Engineer: The site on this siderophore biosynthesis protein from Bacteroidales mixes arginines, lysines and acidic side chains with aromatic and aliphatic patches. How does a 71-residue minibinder suit such varied chemistry?

The target sequence is: MPVIRDINEGNFRCCVWQTVETMEQLLSLLPDGGCRCHEEAQQRFTSPKRRYEFVAVRVLLQQMLPGAVIAYHESGKPYLQSSPWRISISHTDGFVAVILSLHGEVGVDIEQYGERVCRVASRFISSEESASGVWEQLLLWSAKETVYKMMNCREVDFREHLVSSCRQPDSIREAGCRGSLQMQTRHPEHCRTYHVFFETAERFVLTYSFSSDSAQG

The starting binder is: MRRRLNRLQYRAAKAVLEALMPGEDVDAILRGEPDVDPEFPPKIDQAFLIVDGAVPPGEELTEEQVEELAR

Analyst: Single edits and combinations can tell us, though all the structures and outcomes here are predictions from modelled interfaces, not measurements. Each step modifies the running best, and its edits carry forward only if they bring a gain.

Engineer: Take D35N, K43L and L49A together. The binder's Asp35 hydrogen-bonds to the target's Thr46 and Ser47, Lys43 forms salt bridges with Glu111 and Glu145, and Leu49 rests against Asp157.

Analyst: The predicted loss is large. Asn35 drops those hydrogen bonds, Leu43 cannot form salt bridges, and Ala49 has no steady contact. Any of these could contribute.

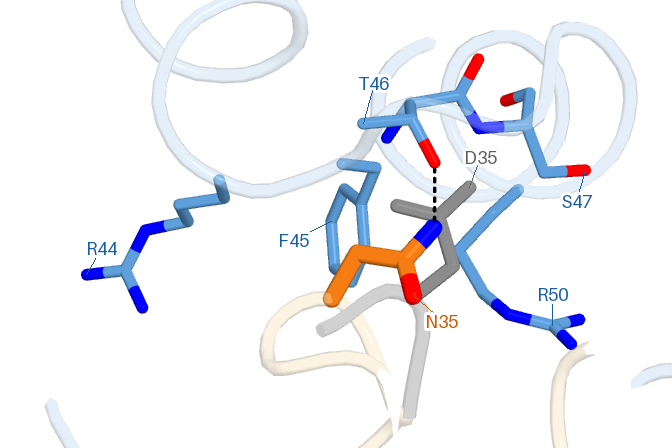
D35N is shown near target Phe45, Thr46 and Ser47, with the old side chain gray, the new one orange and target residues blue. In every panel, a dashed line is a polar contact in that particular model; the text goes by what most predictions agree on, which may be fewer bonds.

Engineer: What about K43R, Q46M and L49H? Besides the Lys43 and Leu49 contacts, this involves Gln46, which touches the target's Trp141 and hydrogen-bonds to the backbone of Val156 and Phe158.

Analyst: They give a predicted loss, and the binder shifts. Arg43 keeps the salt bridges and adds Asp109, but Met46 cannot make glutamine's hydrogen bonds and His49 leaves Asp157. Extra charge pairing apparently does not rescue the combination.

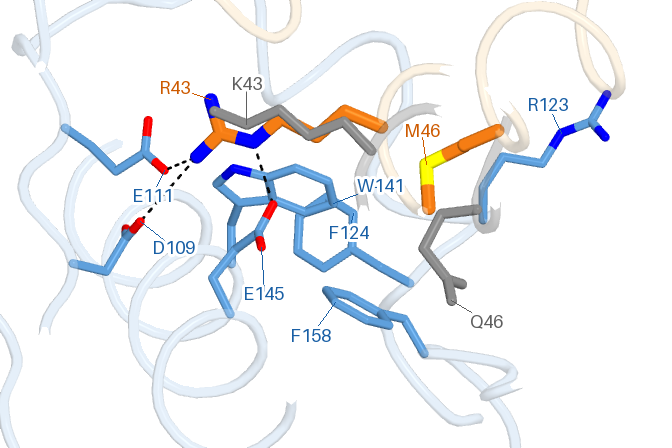
K43R and Q46M appear with target Asp109, Glu111, Trp141, Glu145 and Phe158.

Engineer: And K43M alone? Lys43 lies against the target's Trp141 while pairing with Glu111 and Glu145.

Analyst: A loss is predicted. Methionine still touches Trp141 and Glu145, but the salt bridges go, as does the hydrogen bond from binder Asp45 to Tyr148. This suggests the acidic patch favors a positive charge.

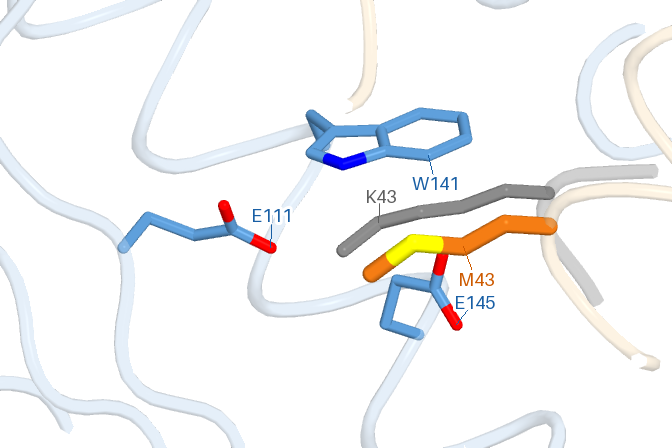
K43M is drawn beside target Glu111, Trp141 and Glu145.

Engineer: In the binder's first helix, Val16 sits against the target's Val120. What does V16N do?

Analyst: It causes a large predicted loss, and the binder has no reliable placement. A polar amide is probably a poor partner for that hydrophobic side chain.

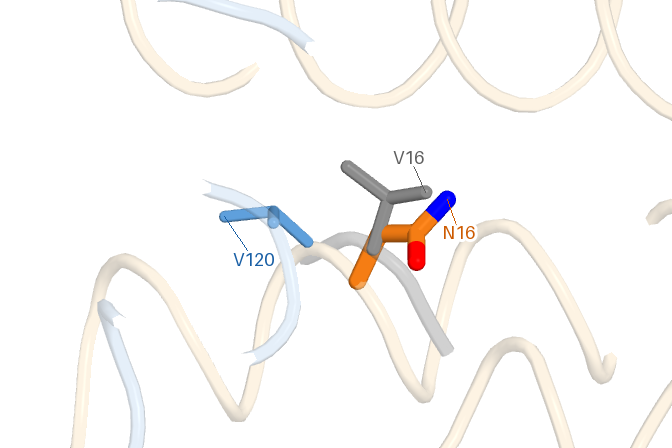
V16N is shown with target Val120.

Engineer: Consider D35P, D37Y and A54M. Asp35 holds the target's Thr46 and Ser47, Asp37 hydrogen-bonds to His91 near the like-charged Glu53, and Ala54 grazes Arg123.

Analyst: The prediction is essentially unchanged, so none is kept. Pro35 loses the hydrogen bonds, Tyr37 leans on Phe45 and Arg50, and Met54 still only grazes Arg123. The tyrosine's packing and the removal of a repulsion may offset what is lost.

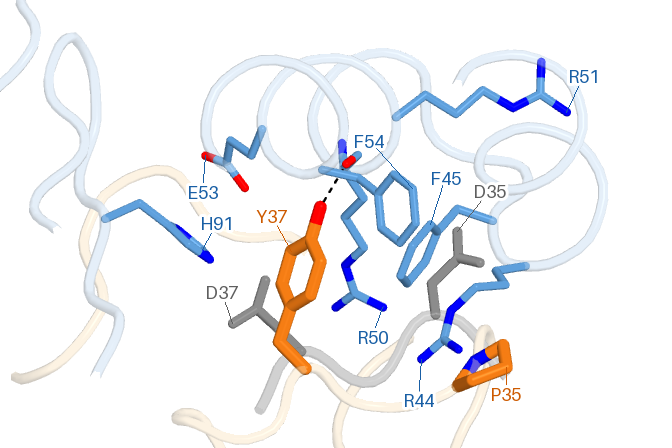
D37Y and D35P are drawn with target Phe45, Arg50, Glu53 and His91.

Engineer: How about A19Y, D35Y and E39S? Ala19 nestles against the target's Arg116, Arg119 and Val120, with a backbone hydrogen bond to Val117. Asp35 binds the Thr46 loop, and Glu39 pairs with Lys149.

Analyst: That set brings a predicted loss and a shifted pose. Tyr19 loses Val117 and Val120, Tyr35 only brushes Phe45, and Ser39 gives up the salt bridge. Their separate effects cannot be told apart here.

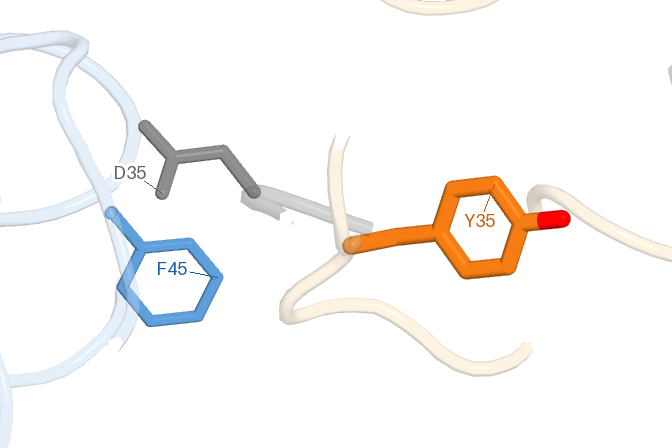
D35Y is shown near target Phe45, with the old binder overlaid on the new pose.

Engineer: What if the binder's contact with Val120 comes from leucine, through V16L?

Analyst: The result is a predicted loss, milder than with asparagine. Though longer, leucine hardly reaches Val120. Shape seems to matter here along with hydrophobicity.

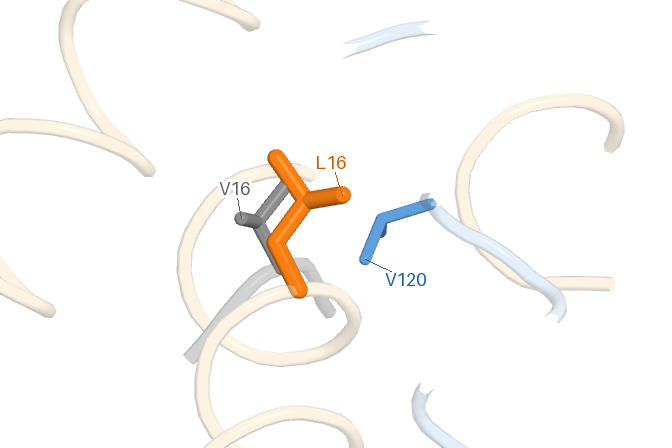
V16L appears beside target Val120.

Engineer: And L49V, where the binder's third helix meets the target's Asp157?

Analyst: This gives a predicted gain and becomes the running best. Valine keeps the Asp157 contact, which alanine and histidine lost in their combinations. The compact side chain may fit better, but the contacts alone do not explain the gain.

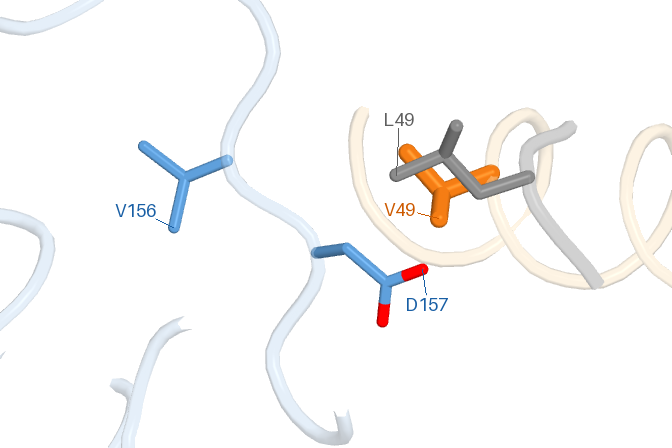
L49V is drawn with target Val156 and Asp157.

Engineer: What happens with A19W? Ala19 now touches the target's Arg119 and Val120 and keeps its backbone bond to Val117.

Analyst: A large loss is predicted. Tryptophan lies against Arg116 and Arg119 but loses Val117 and Val120, and binder Val16 also leaves Val120. As with tyrosine, the ring probably stops the helix from approaching closely.

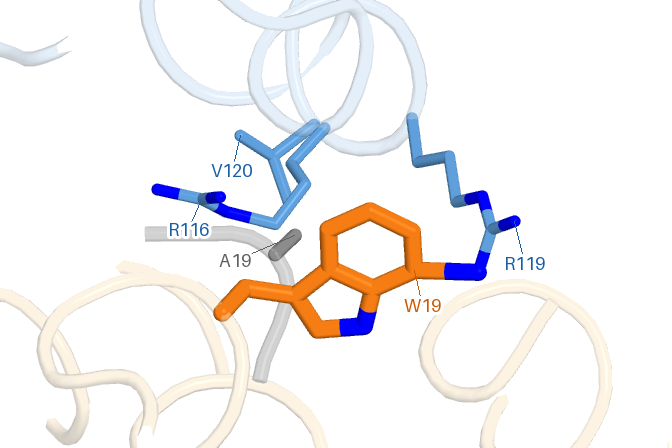
A19W is shown among target Arg116, Arg119 and Val120.

Engineer: Take P22L, P34E and D35H, all in binder loops. Pro22 touches the target's Arg116, Pro34 skims Arg44 and Phe45, and Asp35 bonds to Thr46 and Ser47.

Analyst: They make no real predicted difference and are dropped. His35 has no steady partner, while Leu22 adds Gln112 and Glu34 settles against Phe45 and Arg50. Again, new contacts may compensate for losing the aspartate.

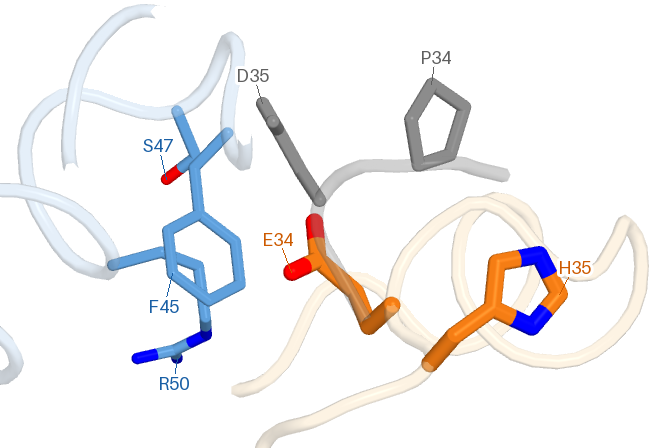
D35H and P34E appear with target Phe45, Ser47 and Arg50, the old binder overlaid on the new pose.

Engineer: The binder's Val36 only skims the target's Phe45. How does V36I fare?

Analyst: The prediction stays level, so valine remains. Isoleucine makes the same glancing contact, and its extra carbon likely finds little to bury against.

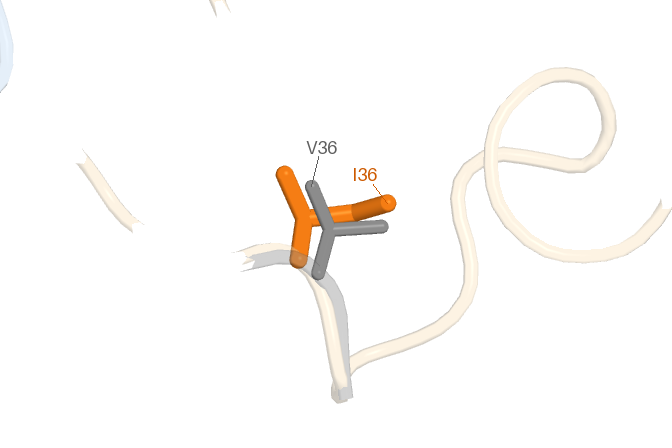
V36I is shown with no target residue close enough to draw.

Engineer: What about M21A, E33D and F40L? Met21 and Glu33 have no steady target contact, while Phe40 lies against the target's Arg50.

Analyst: Together they yield a predicted gain, and all three join the running best. None of the new residues touches the target steadily, so the contacts leave this unexplained, and no single edit can take the credit.

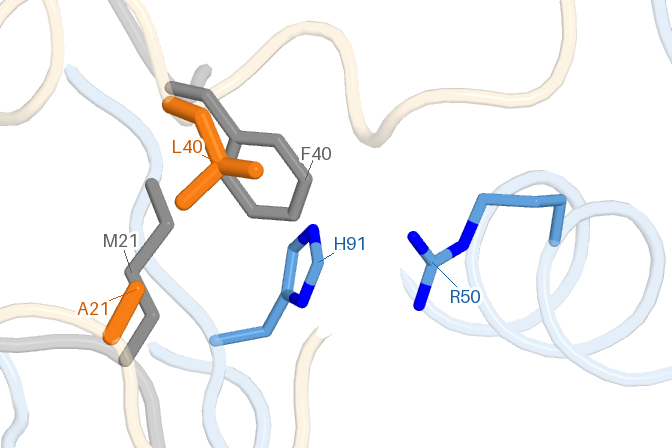
F40L and M21A are drawn with target Arg50 and His91.

Engineer: The binder's Glu24 forms a salt bridge with the target's Arg50. What does E24A do?

Analyst: It produces a predicted loss. Alanine makes no steady contact, which suggests the charge pair is useful even from a loop.

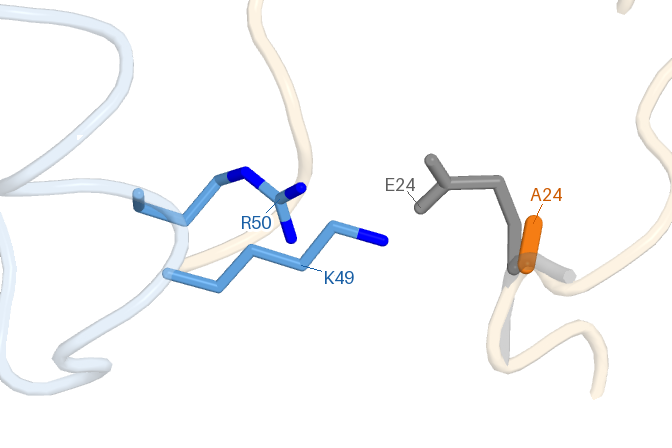
E24A appears near target Lys49 and Arg50.

Engineer: And L20K? Leu20, in the first helix, contacts the target's Val120 and Trp141.

Analyst: The predicted loss is large, with no trustworthy pose to inspect. Placing a charge against those hydrophobic side chains is probably costly.

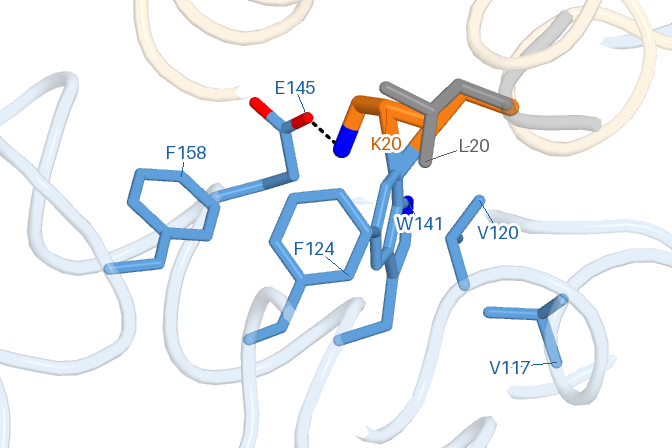
L20K is shown with target Val117, Val120, Phe124 and Trp141.

Engineer: Ile50, in the third helix, rests against the target's Arg123. What comes of I50E?

Analyst: A large predicted loss follows. Glu50 does form a salt bridge with Arg123, but the binder shifts, Ala19 loses Val117 and Val120, and Leu20 leaves Trp141. The charge pair seems a poor trade for that packing.

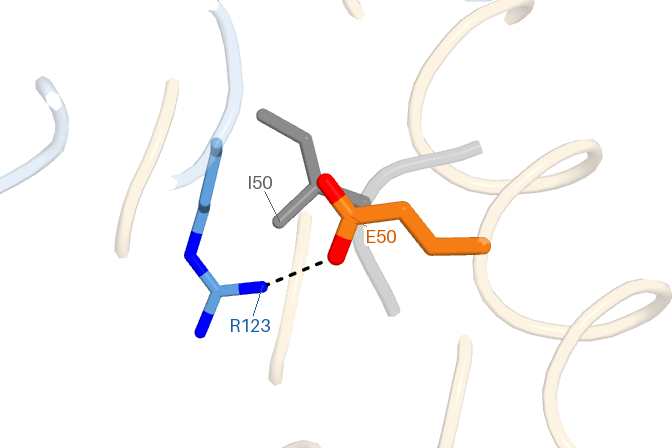
I50E is drawn beside target Arg123.

Engineer: What about D35Y by itself, replacing the aspartate that hydrogen-bonds to the target's Thr46 and Ser47?

Analyst: Alone, it is a predicted loss. Tyrosine only brushes Phe45 and Arg50, and binder Asp37 loses its bond to His91. Aspartate's hydrogen bonds probably help anchor this loop, and the level results with proline and histidine both came with other edits that could compensate.

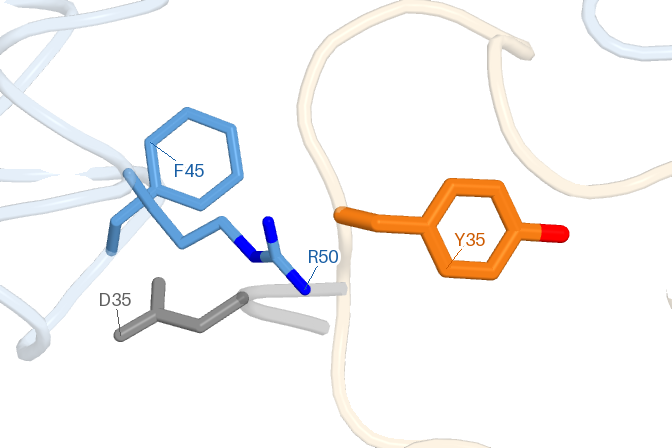
D35Y appears with target Phe45 and Arg50, the old binder overlaid on the new pose.

Engineer: Which design is best overall?

Analyst: The one carrying M21A, E33D, F40L and L49V, a large predicted gain over the start with a confidently modelled interface.

Its sequence is: MRRRLNRLQYRAAKAVLEALAPGEDVDAILRGDPDVDPELPPKIDQAFVIVDGAVPPGEELTEEQVEELAR

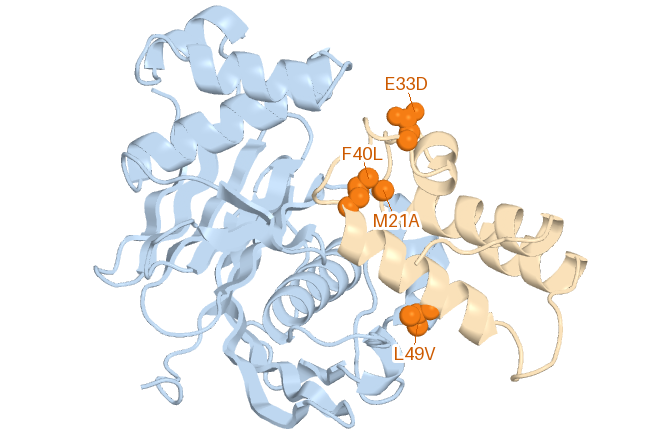
The final complex shows the target in pale blue, the binder in pale orange and the side chains that differ from the start as orange spheres.

Engineer: So what does this target want from a binder?

Analyst: The predictions favor a close hydrophobic fit around the target's Val120 and Trp141, supplied by binder Val16, a small Ala19 and Leu20. They favor Ile50 against Arg123, and valine over leucine at position 49 beside Asp157.

Around that, they favor matched polar groups: Lys43 for the target's Glu111 and Glu145, Glu24 for Arg50, and Asp35 for Thr46 and Ser47, although position 35 can change within some combinations. Binder Gln46 and Asp45 also make modelled hydrogen bonds, to the Val156 and Phe158 backbone and to Tyr148 respectively, but neither is tested alone.

The predictions argue against asparagine or leucine at binder position 16, bulky rings at 19, lysine at 20, neutral replacements at 24 or 43, and tyrosine at 35. They also disfavor glutamate at 50, where a new salt bridge comes at the expense of the hydrophobic fit.